# Nanobody designs against a stress-response A/B barrel protein

Target, a stress-response A/B barrel domain-containing protein from Planctomycetia (possibly one domain of it): MRTLLAILAISGMLSMTASLRAEEPIIGHMVYFKLKDQSPAAKQKLVEACKKYLTDHEGTVFFAAGVLGESFDRPVNDREWDVALHLVFKNKAAHDKYAVAERHLKFIDENKANWEKVRVFDSEIAPTK

Starting nanobody: QVQLVESGGGLVQAGGSLTLSCVASGRTDRIYGMGWFRQAPGKEREFVAAIDFLTDSTNYADSVKGRFTISRDDAKNTVYLQMNSLKPEETAVYYCAAPRPLLSWRDESSYKYWGQGTQVTVSS

In silico complex, binder last:
Amino acid sequence: MRTLLAILAISGMLSMTASLRAEEPIIGHMVYFKLKDQSPAAKQKLVEACKKYLTDHEGTVFFAAGVLGESFDRPVNDREWDVALHLVFKNKAAHDKYAVAERHLKFIDENKANWEKVRVFDSEIAPTK
Amino acid sequence: QVQLVESGGGLVQAGGSLTLSCVASGRTDRIYGMGWFRQAPGKEREFVAAIDFLTDSTNYADSVKGRFTISRDDAKNTVYLQMNSLKPEETAVYYCAAPRPLLSWRDESSYKYWGQGTQVTVSS
Repeated sequence: MRTLLAILAISGMLSMTASLRAEEPIIGHMVYFKLKDQSPAAKQKLVEACKKYLTDHEGTVFFAAGVLGESFDRPVNDREWDVALHLVFKNKAAHDKYAVAERHLKFIDENKANWEKVRVFDSEIAPTK
Repeated sequence: QVQLVESGGGLVQAGGSLTLSCVASGRTDRIYGMGWFRQAPGKEREFVAAIDFLTDSTNYADSVKGRFTISRDDAKNTVYLQMNSLKPEETAVYYCAAPRPLLSWRDESSYKYWGQGTQVTVSS
């Protein structure tokens, strides 16, 4: 009886503490750049700038940058862009810190002259469990 | 160092129109948007409209949607606020403001640089 009561009390407290801790959503930050100069060299320059300036920010869970996949030409494909940047942050606070970070601002300052259009899609990523 | 100067304010009849301009100078390569705020006498300053320079996205206060239009001319470092169908309650000093990144459309704390304001008076 004493051992069963201790197990139930511990289990109940763990359940209560788990339910009191609200999970902050993981943030998907998906960016699509359409360039003025769409040459392969200009596209690669922007991809390299993404790698140089936009990696290693605190709270980043995932980083990727690349060019439009030319072989994907289905009617549902949006093809009106040249370079994609995909970041995932552990929470909104990490995203907001990235947004104002000096490395991020330097990336913008050095590269925005060749941007014709920028589209940004931020999502609250649902848990997979 | 960014300086913002508003112009285009004045006296207009209710139902009339006015265009405000905000000209930026200095390190304008370091601002990524502009917004308009207004302050009536004895009231808190309130958000009116903003434009993000990186995406060309716009946002409007509910009270002005469909009547006001924000736009920009990059070559002149100028943002415009076209105000149509003006109401007497829109009498205020109108301020332009600029952020580095725009984290929140409507929070004044997101805006680093501010102009001196231009008076708009709407008479009945």

The site is mostly helical, running from target Asp96 to Lys112, with Trp115 in a loop and Val118 on a strand. Target Ala99, Val100, Leu105 and Ile108 offer nonpolar surface, while Asp109 and Lys112 supply charge. Numbering is sequential along each chain and follows no antibody scheme.

All structures and outcomes here are computed predictions, with no laboratory measurement behind them. Each design mutates the best nanobody so far, the incumbent, and is compared with it.

## CDR1 and target Asp109

The first design combines Arg30 to Thr with Tyr32 to Phe. Arg30 only grazes target Asp109. Tyr32 lies against target Leu105, Ile108 and Lys112, and hydrogen bonds to Asp109 and the Leu105 backbone. The result is a predicted loss, and the starting nanobody stays. The variant cannot be placed reliably on the target. Phe lacks the tyrosine hydroxyl, a plausible cause, though Thr30 may contribute.

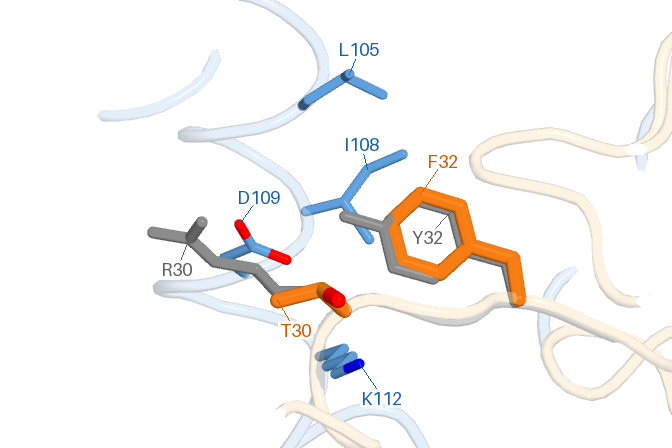
Tyr32 to Phe and Arg30 to Thr near target Leu105, Ile108, Asp109 and Lys112, with old side chains gray, new ones orange and target residues blue. Only one of the repeated predictions is pictured each time, with dashes for its possible hydrogen bonds; the text goes by what most predictions agree on, which may be fewer bonds.

Next come Arg30 to Lys, Pro99 to Asp, Ser104 to Asn and Arg106 to Lys. Of the old residues, only Arg30 reaches the target, brushing Asp109. The calculation favors this design, which becomes the incumbent. Lys30 forms a salt bridge with target Asp109, while the CDR3 replacements make no lasting contact. The charge pair may help, but it is not tested apart from the other mutations.

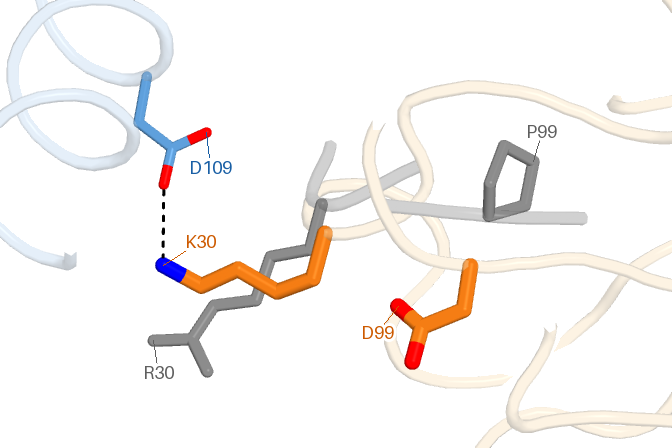
Arg30 to Lys and Pro99 to Asp, with target Asp109.

## CDR1, CDR2 and the surface around target Ile108

Tyr32 to Phe is now paired with Leu54 to Trp. In the incumbent, Tyr32 touches target Leu105 and Ile108 and hydrogen bonds to Asp109, while Leu54 rests on Ile108. The pair is predicted to destabilize the complex severely and is dropped. No dependable binding mode emerges. The missing hydroxyl, the bulky indole or both could be responsible.

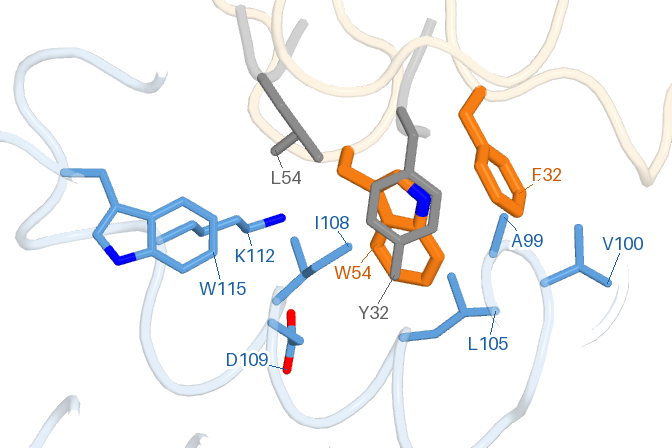
Tyr32 to Phe and Leu54 to Trp, with target residues including Leu105, Ile108, Asp109 and Trp115.

Another design changes the same residues, which share target Ile108, through Tyr32 to Val and Leu54 to Tyr. It is strongly disfavored by the calculation, so the incumbent stands. Its position on the target is uncertain. Val has neither tyrosine's reach nor its hydrogen bonding, and a ring at 54 may fit poorly.

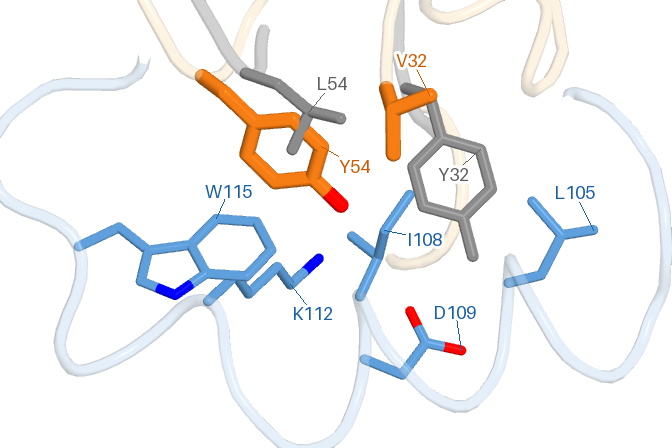
Leu54 to Tyr and Tyr32 to Val beside target Leu105, Ile108, Asp109, Lys112 and Trp115.

## CDR3 and its neighboring loops on the nonpolar surface

Leu54 to Phe, Thr55 to Ser, Pro101 to Asn and Leu103 to Gly arrive together. Leu54 meets target Ile108, Thr55 meets Val118, Pro101 skims Ala99 and Val100, and Leu103 covers Asp96 and Val100. A large predicted loss follows, and none is kept. The model finds no convincing arrangement. Removing nonpolar surface at 55, 101 and 103 could be costly, whatever the ring at 54 does.

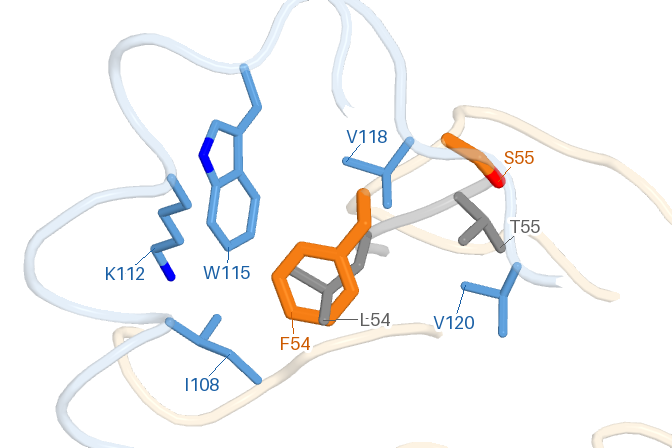
Leu54 to Phe and Thr55 to Ser, with target Ile108, Lys112, Trp115, Val118 and Val120.

The next design takes Pro101 to Ile and Ser110 to Thr. Pro101 has only glancing contact with target Ala99 and Val100, and Ser110 has no regular partner. This is a predicted gain, and both carry forward. Ile101 settles against target Leu105, Thr110 stays out of the interface, and binder Asp29 loses a backbone hydrogen bond to target Lys112. Better nonpolar packing at 101 is the likeliest explanation, though the mutations are not separated.

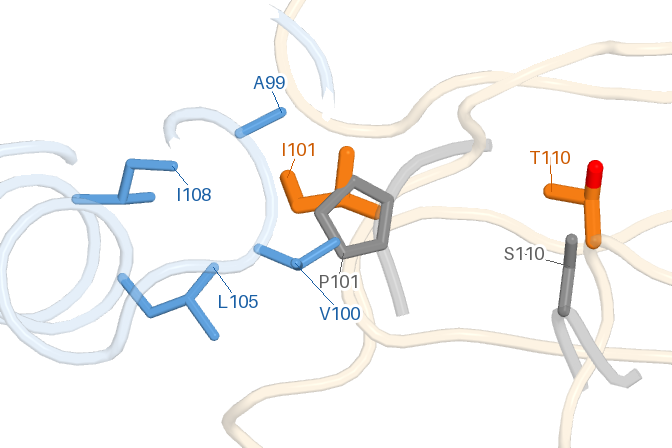
Pro101 to Ile and Ser110 to Thr, with target Ala99, Val100, Leu105 and Ile108.

Tyr32 to Glu comes with Ile101 to Leu. Tyr32 currently touches target Ile108 and Lys112 and hydrogen bonds to Asp109, and Ile101 leans on Leu105. The calculation disfavors the design, leaving the incumbent in place. Glu32 makes a salt bridge with target Lys112 but sits near the equally negative Asp109. Leu101 trades target Leu105 for Ala99. Binder Asp29 regains its backbone bond, and Leu54 reaches target Trp115. Charge repulsion and the lost Leu105 contact may outweigh these additions.

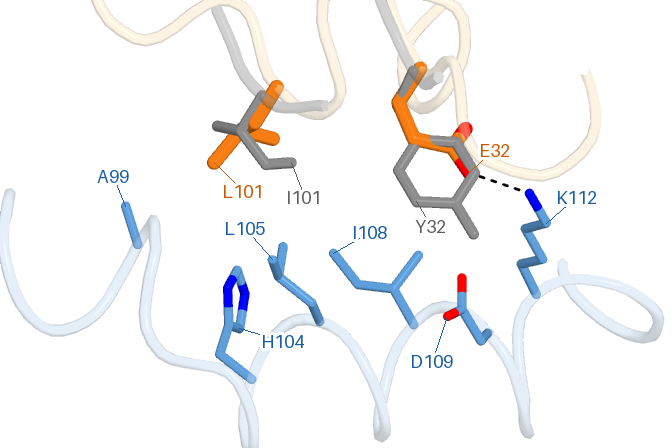
Tyr32 to Glu and Ile101 to Leu, with target Ala99, His104, Leu105, Ile108, Asp109 and Lys112.

Leu103 to Met alters the side chain lying over target Asp96 and Val100. Predicted binding is essentially unchanged, and Leu stays. Met103 keeps those contacts and adds target Ala99. Either nonpolar side chain seems adequate here, and extra contact need not bring a benefit.

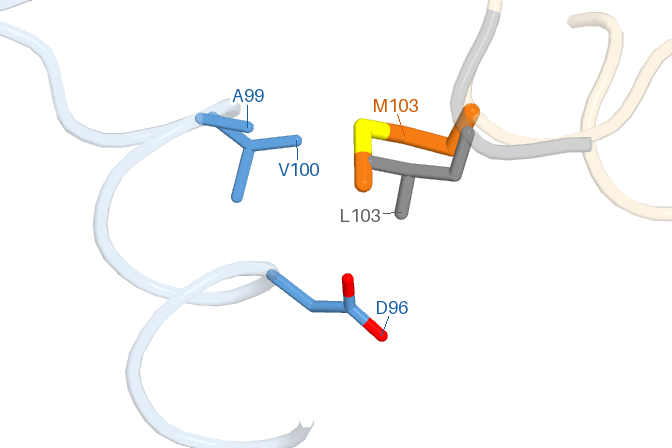
Leu103 to Met beside target Asp96, Ala99 and Val100.

## The loops around target Lys112

Asp29 to Pro replaces a CDR1 residue in marginal contact with target Lys112. It is predicted to stabilize the complex and joins the incumbent. Pro29 has no consistent target contact. Binder Leu54 gains contact with target Lys112, but framework Arg72 brings a like charge near that lysine, and Lys30 loses its salt bridge to target Asp109. These contacts do not explain the gain. Proline may stiffen the loop in a useful shape.

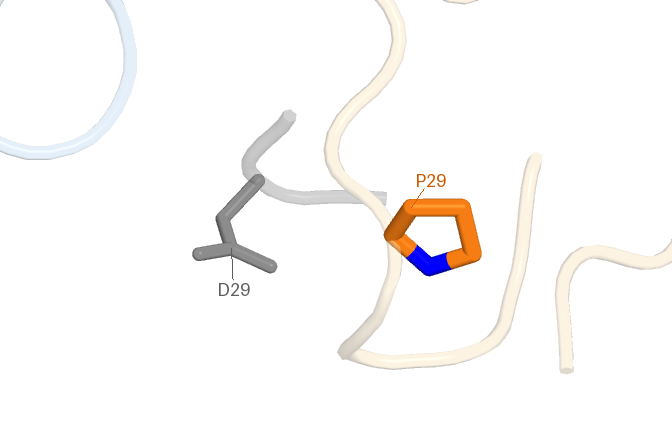
Asp29 to Pro, with the old binder laid onto the new pose and no target residue close enough to draw.

Tyr32 to Val is then combined with Ile101 to Phe. Tyr32 holds target Ile108, Asp109 and Lys112, and Ile101 sits against Leu105. The predicted loss is large, and both are discarded. The variant has no trustworthy placement. Losing the tyrosine's contacts could be enough, so this says little about a ring at 101.

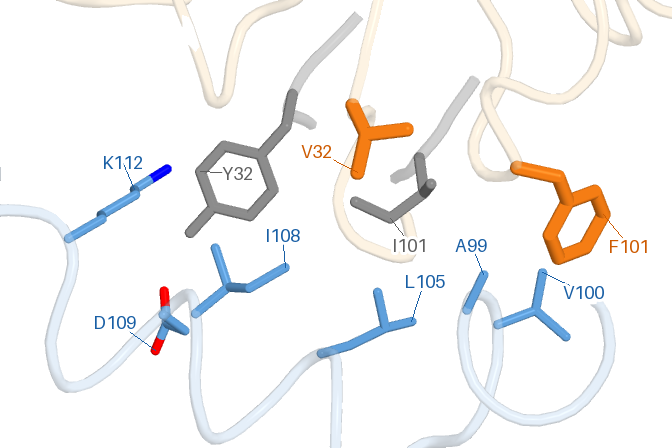
Ile101 to Phe and Tyr32 to Val, with target Ala99, Val100, Leu105, Ile108, Asp109 and Lys112.

Leu54 to Tyr and Ile101 to Val change the residues touching target Ile108 and Lys112, and target Leu105, respectively. The calculation heavily disfavors them, and the incumbent remains. The modelled complex is too uncertain to read contacts from. Tyr32 is intact this time, which adds to the suspicion about rings at 54, but the shorter Val101 may also fall short of its partner.

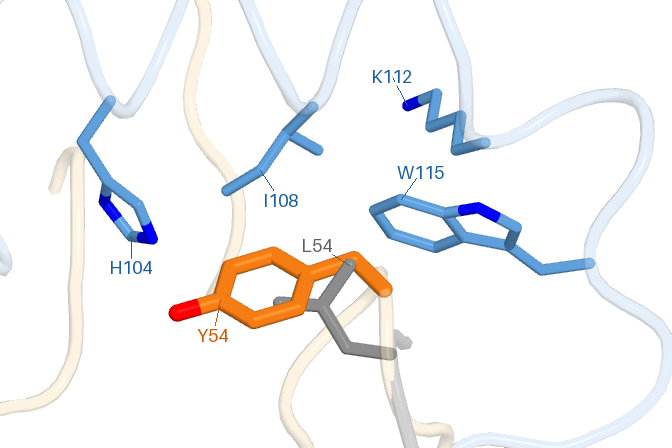
Leu54 to Tyr among target His104, Ile108, Lys112 and Trp115.

Within CDR2, Leu54 to Ile accompanies Ser57 to Arg. Leu54 lies against target Ile108 and Lys112, while Ser57 has no stable contact. A predicted gain makes this the incumbent. Ile54 keeps both partners and extends to target Val118, and Arg57 finds none. Isoleucine's branching may suit the space between helix and strand, although an indirect effect of Arg57 is possible.

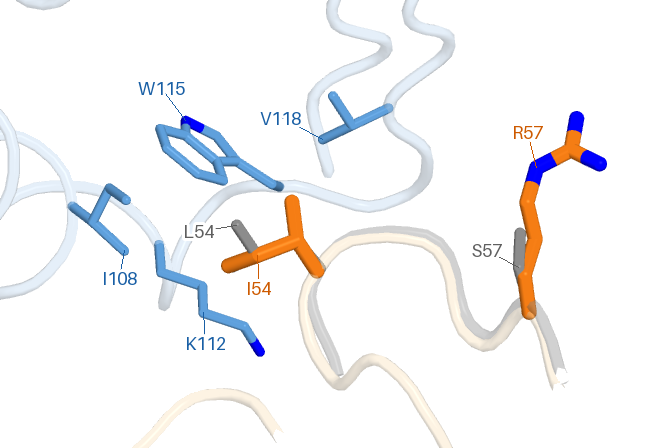
Leu54 to Ile and Ser57 to Arg, with target Ile108, Lys112, Trp115 and Val118.

Tyr32 to Leu, alone, replaces the ring that touches target Ile108 and Lys112 and hydrogen bonds to Asp109. The mutation is predicted to destabilize the complex, so Tyr is retained. Leu32 preserves the packing but cannot make the hydrogen bond, and binder Ile54 slips off target Ile108 and Lys112. Nonpolar contact alone appears insufficient at 32, consistent with the earlier designs that remove the hydroxyl.

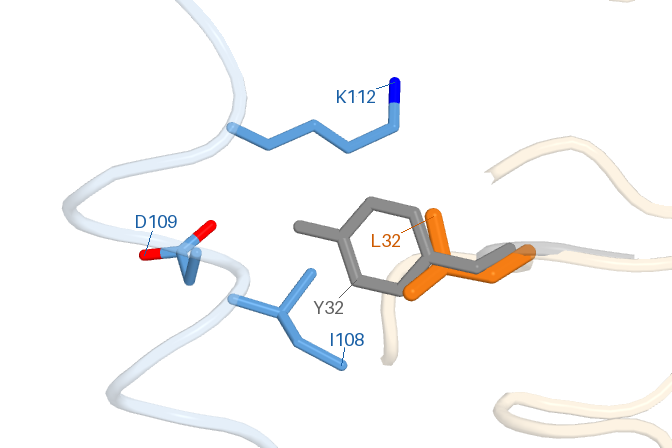
Tyr32 to Leu beside target Ile108, Asp109 and Lys112.

Tyr32 to Val is tried with Phe53 to Val. Tyr32 has the same partners as before, and Phe53 just reaches target Lys112. The design is set aside with a large predicted loss. Val32 only skims target Ile108, and Val53 remains marginal at Lys112. Binder Ile54 picks up target Trp115, Ile101 picks up Ala99 and Val100, and binder Arg72 is no longer near target Lys112. These shifts apparently cannot replace the tyrosine, though losing the Phe53 ring may also matter.

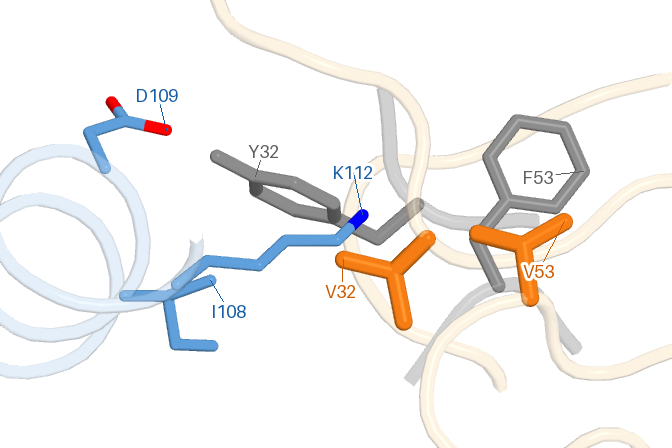
Tyr32 to Val and Phe53 to Val, with target Ile108, Asp109 and Lys112.

## Contacts around target Leu105

Arg100 to Tyr changes a CDR3 residue that lies along target Leu105 and forms a salt bridge with Asp109. It is disfavored by the calculation, and Arg stays. Tyr100 still touches target Leu105, and binder Ile101 gains target Ala99, but the salt bridge is gone. The positive charge therefore seems to be what arginine adds.

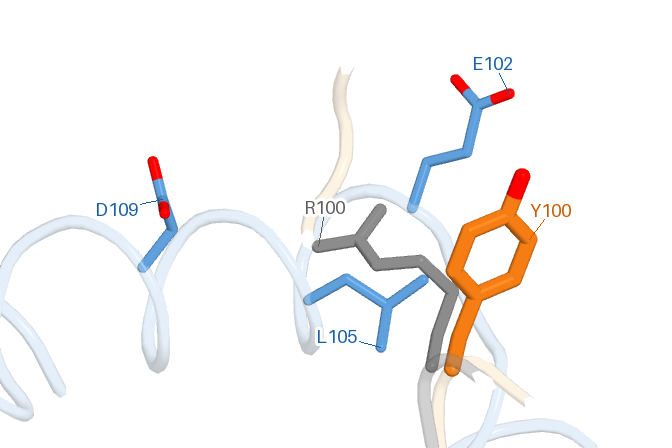
Arg100 to Tyr near target Glu102, Leu105 and Asp109.

Ile101 to Tyr enlarges a side chain that by now touches both target Leu105 and Ile108. The mutation gives a predicted gain and enters the incumbent. Tyr101 keeps those contacts and adds target Ala99 and His104, while binder Ile54 loses target Ile108 and Lys112. The broad ring probably covers this surface more fully. That suggests the earlier Phe101 design suffers mainly from its Val32.

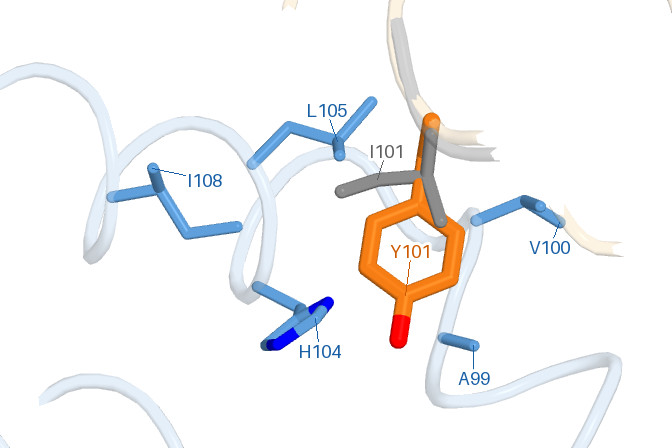
Ile101 to Tyr among target Ala99, Val100, His104, Leu105 and Ile108.

Lys30 to Glu, Tyr32 to Gly, Ile54 to Gly and Arg100 to Ser span all three loops. Lys30 brushes target Asp109, Tyr32 and Arg100 bond to it while covering Ile108, Lys112 and Leu105 between them, and Ile54 meets Val118. The combination is predicted to destabilize the complex greatly and is not kept. No credible docking remains. Stripping target Asp109 of its partners, adding an acid nearby and removing packing could all contribute.

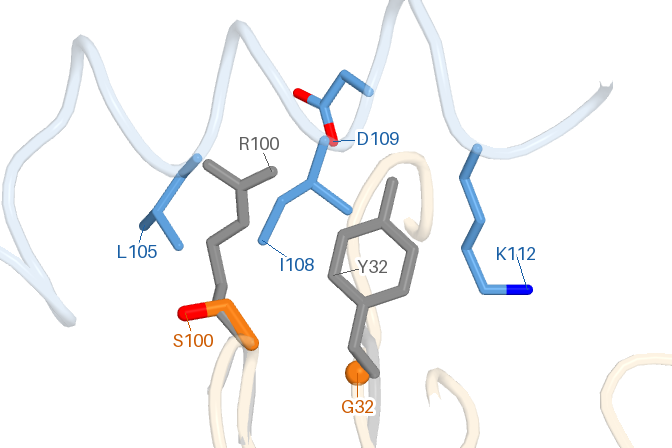
Tyr32 to Gly and Arg100 to Ser, with the variant laid onto the earlier design's pose beside target Leu105, Ile108, Asp109 and Lys112.

## The whole interface

The best design overall is the incumbent carrying Tyr101: QVQLVESGGGLVQAGGSLTLSCVASGRTPKIYGMGWFRQAPGKEREFVAAIDFITDRTNYADSVKGRFTISRDDAKNTVYLQMNSLKPEETAVYYCAADRYLLNWKDESTYKYWGQGTQVTVSS

It differs from the start by Pro29, Lys30, Ile54, Arg57, Asp99, Tyr101, Asn104, Lys106 and Thr110. The predicted gain over the start is large, and the interface is modelled with confidence.

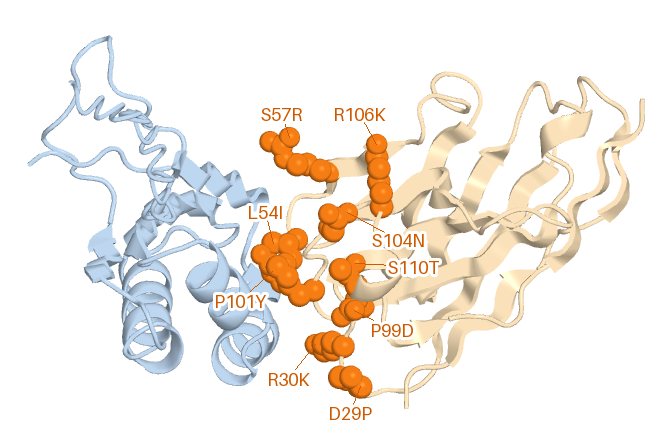
The final complex, with the target pale blue, the binder pale orange and side chains that differ from the start as orange spheres.

The predictions favor giving target Asp109 a hydrogen bond from binder Tyr32 and a salt bridge from Arg100. Both also supply packing, Tyr32 against target Ile108 and Lys112, and Arg100 against Leu105. Replacing either one alone brings a predicted loss.

At binder position 101, the calculation prefers tyrosine, spread over target Ala99, His104, Leu105 and Ile108. Position 103 takes Leu or Met about equally over target Asp96 and Val100. A branched aliphatic residue suits position 54, where Ile meets target Val118, and the backbone of binder Phe53 hydrogen bonds to target Lys112. Proline is favored at 29 without direct contact. Binder Arg72 remains near target Lys112, a possible repulsion that no mutation at 72 tests.

The predictions argue against small, purely nonpolar or acidic side chains at 32, and against losing the charge at 100. Aromatic residues at 54 appear only in strongly disfavored designs, always alongside other mutations, so that warning is less certain.